# Substitutions in a nanobody against a gene transfer agent family protein

The binder covers a mostly helical surface, with adjoining loops, on a gene transfer agent family protein from unclassified Hyphomicrobiales. All structures and outcomes here come from computation rather than experiment.

Target sequence: MTGNIPLFESRTLRFDTAVIALLEETHDASICELASKMTSNNYSSRLVTDIITCALVGGGLSLNEASDLMAERIETADFRSLAALAARLVHPLLFRSTNCA

Starting nanobody: QVQLVETGGGLVQAGGSLRLSCAASGNISNIVYYGWYRQAPGKQRELVAAINDEGRIVYADSVQGRFTISRDNAKNAVYLQMNSLTPEDTAVYFCNALDVDDLDDDYGALYWGQGTQVTVSS

Numbering is sequential along each chain, with no antibody scheme. Each candidate is built on the template, the best design so far, and compared with it.

## N52L

The binder's N52, in CDR2, packs against target F95. N52L is predicted to render the binder less potent. No reliable pose emerges, so the reason is uncertain, but the position may prefer a small polar side chain.

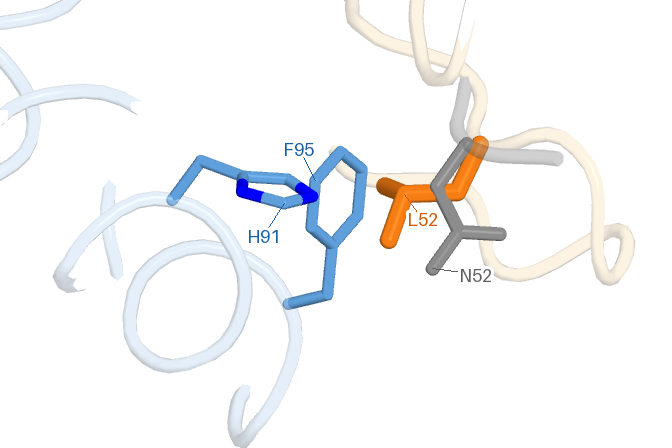
N52L laid onto the earlier pose near H91 and F95, with the old side chain gray, the new one orange and target residues blue. Here and below, any dashes link polar atoms that lie close in one sampled model; only those that persist from model to model count as bonds in the text.

## S29Y/L110M

S29 in CDR1 has no lasting target contact, and L110 in CDR3 grazes target M38 and T39. Carrying S29Y/L110M, the modelled complex appears more stable, and this becomes the template. M110 packs on T39, while Y29 makes no steady contact. Binder Y33 gains target L94 and the D104 backbone hydrogen-bonds to target R88, though Y107 loses target L7. This candidate alone cannot apportion the credit.

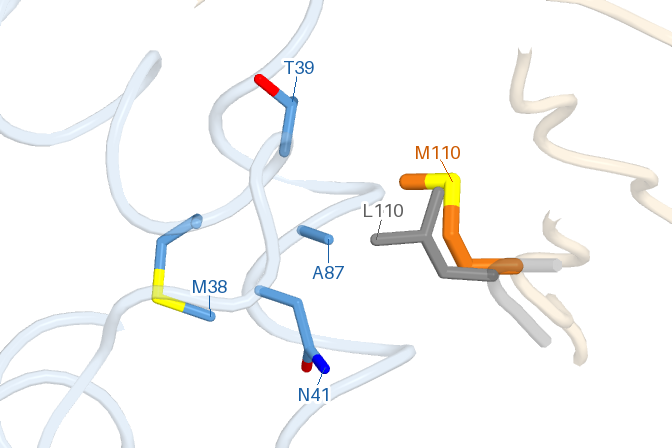
L110M with target M38, T39, N41 and A87.

## M110L

M110L restores leucine where methionine packs on target T39. The variant is predicted to bind neither more strongly nor more weakly, so M110 stays. Leucine also packs on T39, suggesting that either hydrophobic side chain serves and that the preceding gain owes more to Y29.

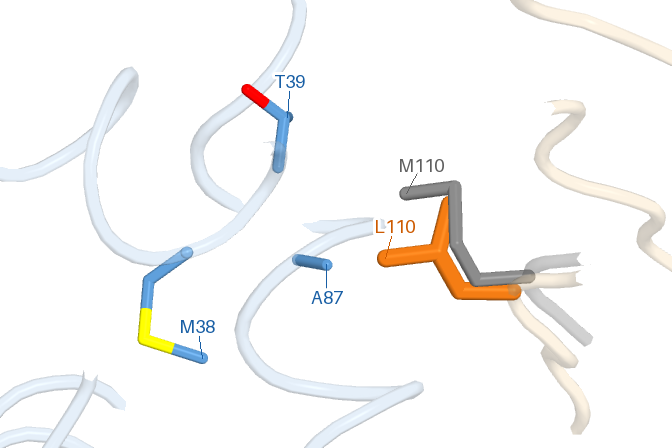
M110L with target M38, T39 and A87.

## Y33L

Y33 in CDR1 lies against target T39, H91, L94 and F95. When Y33L is introduced, predicted binding is greatly weakened, and the binder finds no dependable placement. This template may rely on the ring's reach across those residues.

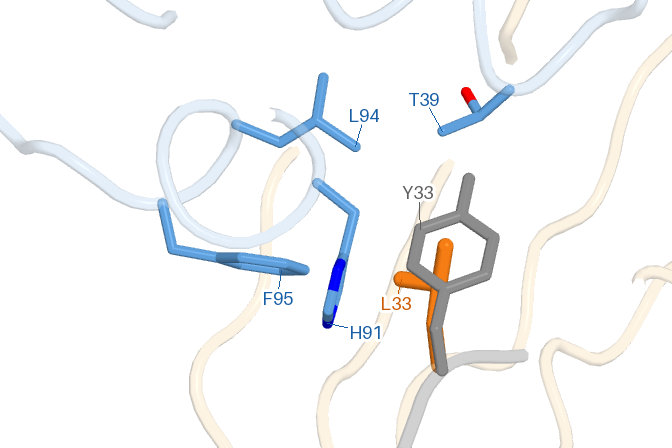
Y33L with target T39, H91, L94 and F95.

## I57T

I57 in CDR2 only brushes target F95. I57T renders the binder far more potent in prediction and is carried forward. T57 also just brushes F95, but in CDR3, L98 gains target A87 and D106 gains target F8, while Y33 loses L94. Local contacts do not explain the gain, which may be indirect.

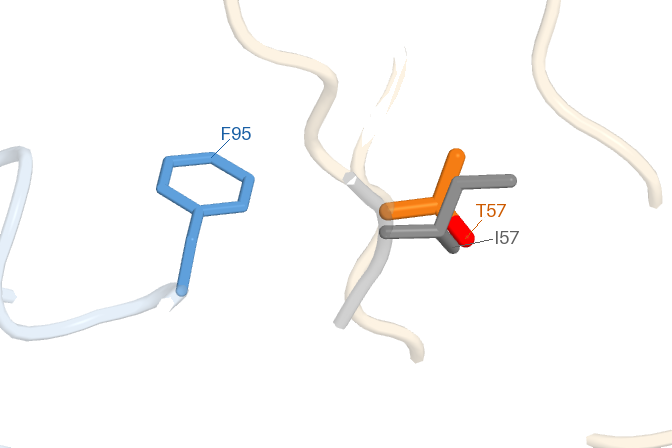
I57T with target F95.

## Y33T/A109Y

Y33 now hydrogen-bonds to target T39 and packs on T39, H91 and F95; A109 in CDR3 grazes target A84. Carrying Y33T/A109Y, the modelled complex appears much less stable. T33 hydrogen-bonds to H91 and keeps F95 but loses T39, while Y109 meets target G3. The pose shifts, costing framework Y37 its bond to the T39 backbone. Either the shorter threonine or the bulkier tyrosine could be responsible.

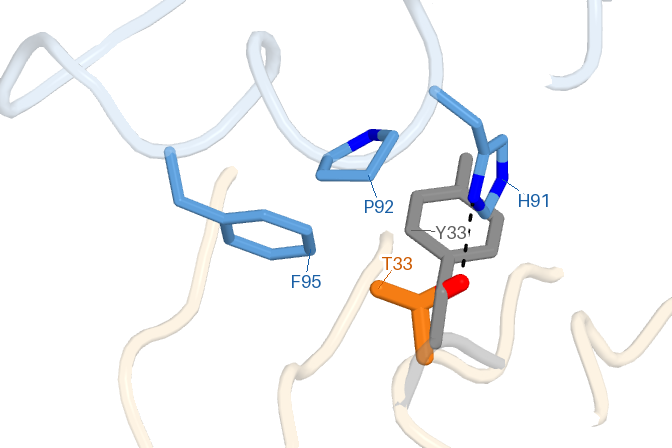
Y33T with target H91, P92 and F95, the old binder laid onto the new pose.

## N52F/A109G

N52 rests on target F95, and A109 lightly touches target A84. The N52F/A109G variant is predicted to be a far weaker binder and has no convincing pose. A second hydrophobic replacement at 52 fits a polar preference there, though glycine may also loosen CDR3.

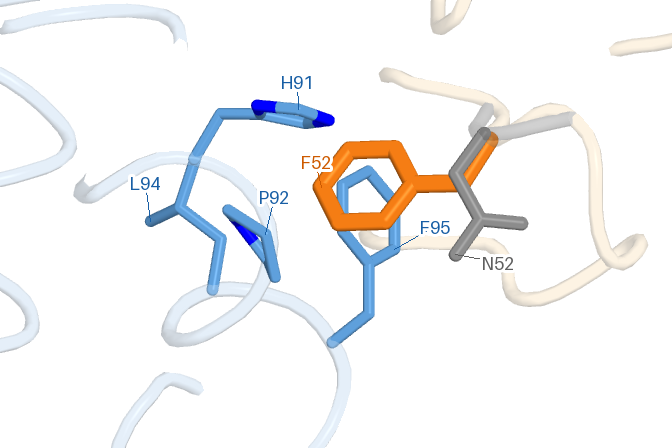
N52F laid onto the earlier pose near target H91, P92, L94 and F95.

## Y33D

Y33 links target T39 with H91 and F95. When Y33D is introduced, computed binding is sharply weakened. D33 hydrogen-bonds to H91 and packs on H91 and F95, but the pose shifts, and binder Y37 and N96 both lose their bonds to the T39 backbone. Aspartate seems too short to hold both sides of the site.

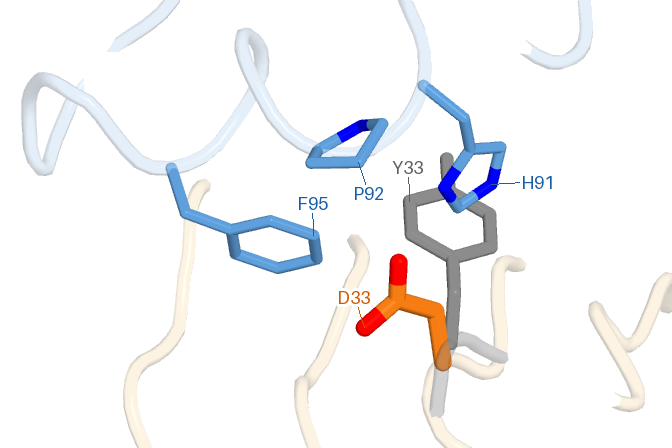
Y33D with target H91, P92 and F95, the old binder laid onto the new pose.

## V58G/D106N

V58 in CDR2 packs on target F95. D106 hydrogen-bonds to the backbone of target L7, F8 and E9 and packs on L7 and F8. V58G/D106N is predicted to render the binder far less potent, with no reliable pose. Glycine removes a packing surface and asparagine removes a charge suited to backbone NH groups; either loss may matter.

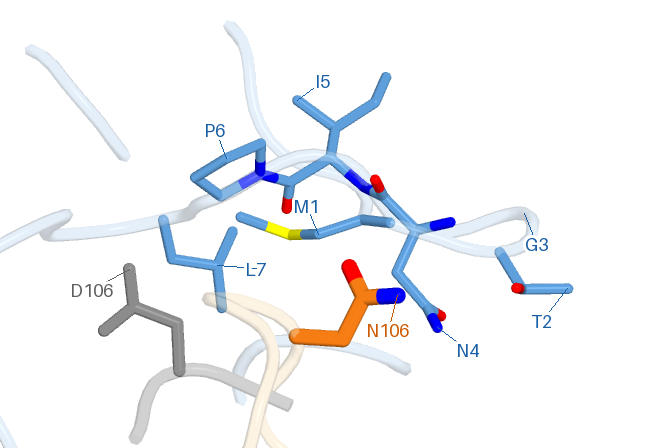
D106N laid onto the earlier pose near target M1 through L7.

## Y33S/D105E

Y33 spans target T39, H91 and F95, while D105 in CDR3 grazes target L13, L85 and R88. Carrying Y33S/D105E, the modelled complex appears less stable. S33 bonds to H91 and packs on F95, and E105 has no lasting contact. The pose shifts, and Y37 and N96 again release the T39 backbone. The resemblance to Y33D points toward the short side chain at 33.

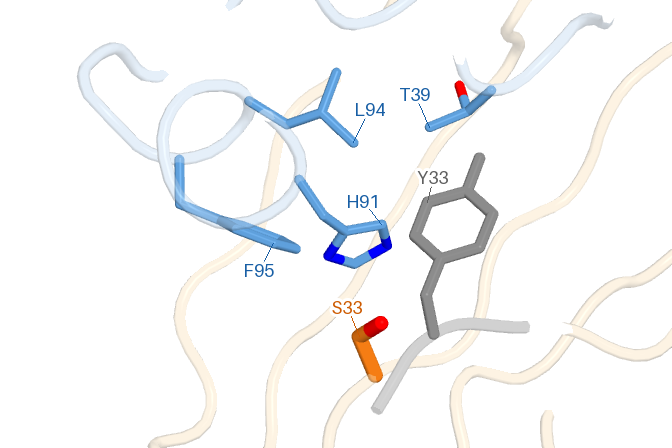
Y33S with target T39, H91, L94 and F95.

## V58L/N96D

V58 contacts target F95, and N96 in CDR3 hydrogen-bonds to the target's T39 backbone. The V58L/N96D variant is the weaker binder in prediction. L58 keeps F95, but D96 forms a salt bridge with target R88 in a different pose. Aspartate lacks asparagine's side-chain hydrogen-bond donor, and the salt bridge may be a poor trade, although leucine's part is not isolated.

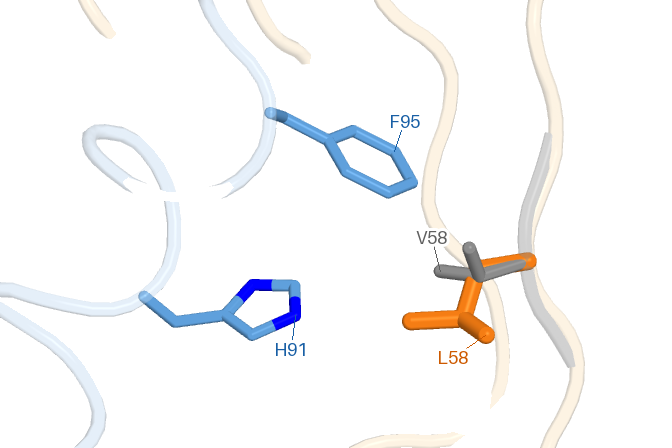
V58L with target H91 and F95, the old binder laid onto the new pose.

## Y29H/Y33E

In this template Y29 hydrogen-bonds to the backbone of target T2, and Y33 contacts T39, H91 and F95. When Y29H/Y33E is introduced, predicted binding is greatly weakened, and no pose is trustworthy. Both tyrosines are gone, and a charge at 33 may suit the partly hydrophobic site poorly.

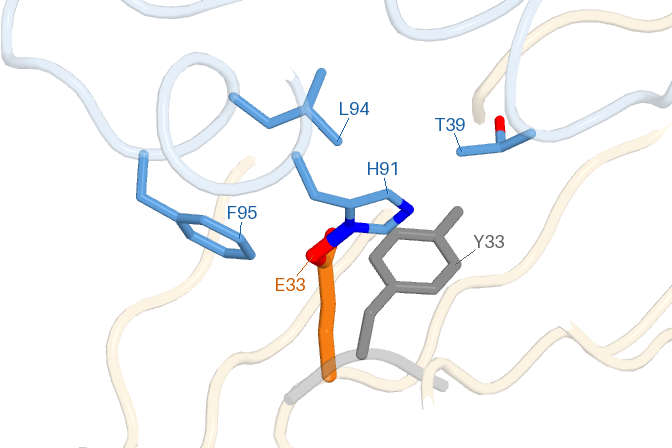
Y33E with target T39, H91, L94 and F95.

## Y29R/Y33L

The same two tyrosines, bonded to target T2 and T39 respectively, now become arginine and leucine. Y29R/Y33L is predicted to render the binder far less potent, again without a settled pose. Y33L alone did similar damage on an earlier template, so arginine need not be the cause.

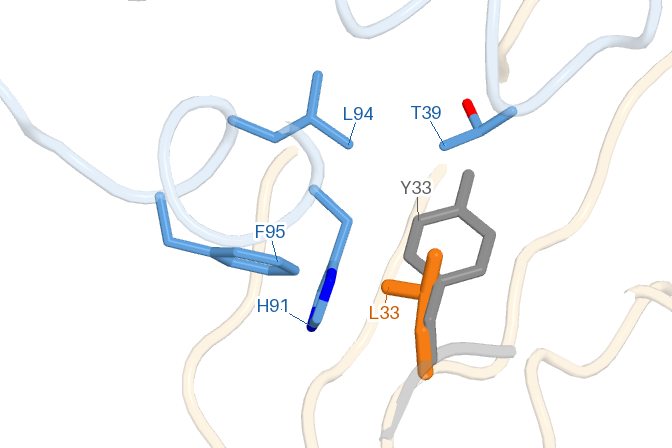
Y33L with target T39, H91, L94 and F95.

## Y29R/L98A

Y29 bonds to the target's T2 backbone, and L98 packs on target A87, R88 and H91. Carrying Y29R/L98A, the modelled complex appears much less stable and lacks a dependable pose. Alanine probably leaves a gap against this helix, but the loss of Y29 may contribute.

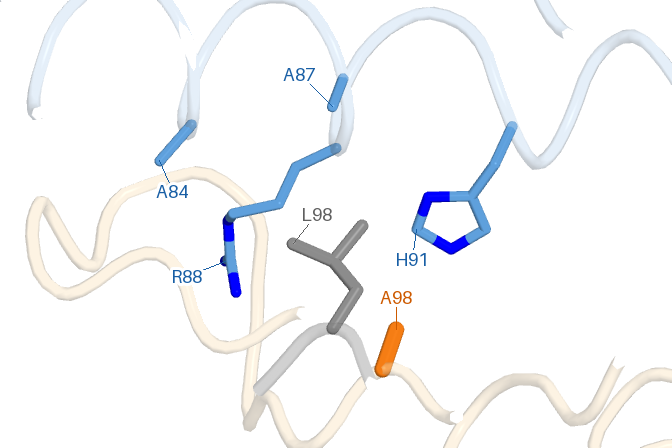
L98A with target A84, A87, R88 and H91.

## V58K/G108A

V58 packs on target F95, and G108 in CDR3 skims target A84. The V58K/G108A variant is predicted to be the stronger binder and becomes the template. K58 reaches L94 as well as F95, A108 packs on A84 and R88, and Y37 adds packing on T39. Lysine's long hydrocarbon stem and alanine's methyl plausibly both add contact surface, though neither is tested alone.

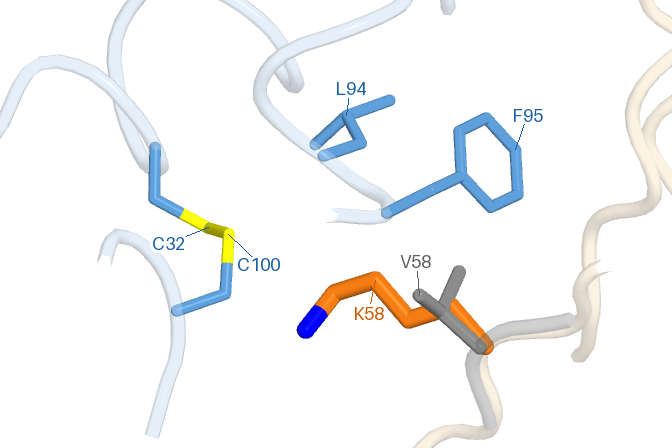
V58K with target C32, L94, F95 and C100.

## N52D/D102E

N52 lies against target F95, while D102 in CDR3 has no steady target contact. When N52D/D102E is introduced, predicted binding is essentially unchanged, and the template stays. D52 keeps F95 and E102 remains uninvolved, while Y37 loses its packing on T39. Aspartate matches asparagine in size, consistent with position 52 suiting small polar residues.

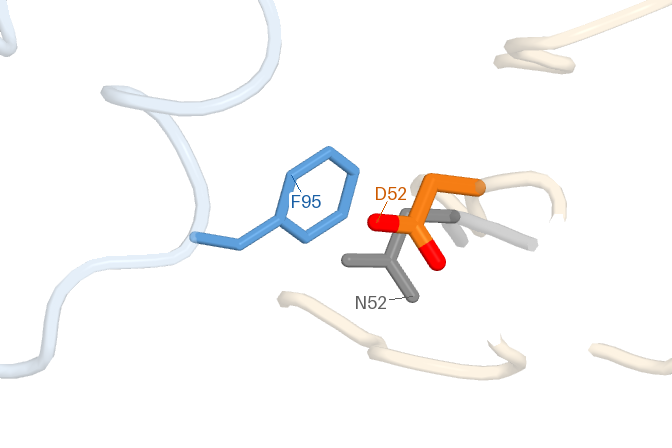
N52D with target F95.

## L98E/D105Q

L98 packs on target A87, R88 and H91, and the D105 backbone now hydrogen-bonds to R88. L98E/D105Q renders the binder far less potent in prediction, with no credible pose. Despite the nearby arginine, position 98 seems to need hydrophobic bulk more than negative charge, though D105Q may share the blame.

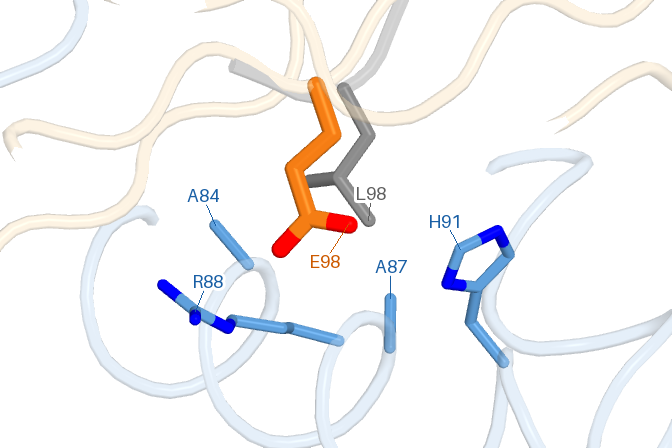
L98E with target A84, A87, R88 and H91.

## Y33L/D105P

Y33 hydrogen-bonds to target T39 and packs on T39, H91 and F95; D105 bonds to R88 through its backbone. Carrying Y33L/D105P, the modelled complex appears about as stable as the template, which is retained. L33 keeps all three packing partners without the hydrogen bond, P105 only brushes L85 and R88, and binder A50 loses F95. Leucine is thus tolerated here, perhaps because K58 and A108 support the pose or proline stiffens CDR3.

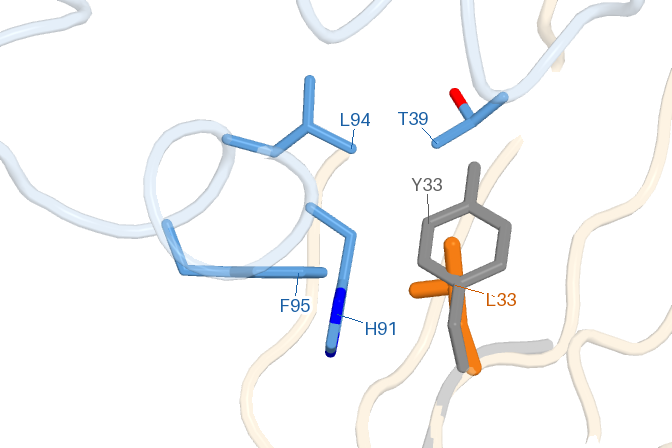
Y33L with target T39, H91, L94 and F95.

## What this target wants from a binder

The best design carries S29Y/I57T/V58K/G108A/L110M. It has a confidently modelled interface and is predicted to bind far better than the starting nanobody.

Final sequence: QVQLVETGGGLVQAGGSLRLSCAASGNIYNIVYYGWYRQAPGKQRELVAAINDEGRTKYADSVQGRFTISRDNAKNAVYLQMNSLTPEDTAVYFCNALDVDDLDDDYAAMYWGQGTQVTVSS

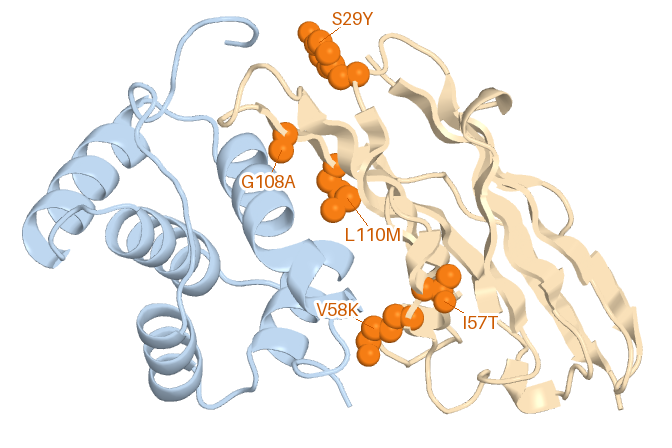
The final complex, with the target pale blue, the binder pale orange and side chains that differ from the start as orange spheres.

The predictions favor a binder that holds target T39 while covering the helical stretch from A84 to F95. On the T39 side, Y37 and N96 hydrogen-bond to the backbone, methionine or leucine at 110 supplies packing, and W112 covers target S40 and N41. Tyrosine at 33 is the most dependable bridge from T39 to H91 and F95, with leucine tolerated in only one setting.

Around target F95, they favor a small polar residue at 52 and threonine at 57, whose benefit seems indirect. Lysine at 58 is favored together with alanine at 108, which packs on target A84 and R88. Along that helix, hydrophobic L98 and the CDR3 backbone bonds to R88 appear worth keeping. So do D106, which holds the target's L7 and F8 backbone, and Y29, despite its inconsistent contact.

The predictions disfavor short polar or acidic residues at 33 and large hydrophobic ones at 52. With less certainty, because these were tested only in pairs, they also disfavor glycine at 58, aspartate at 96, and alanine or glutamate at 98.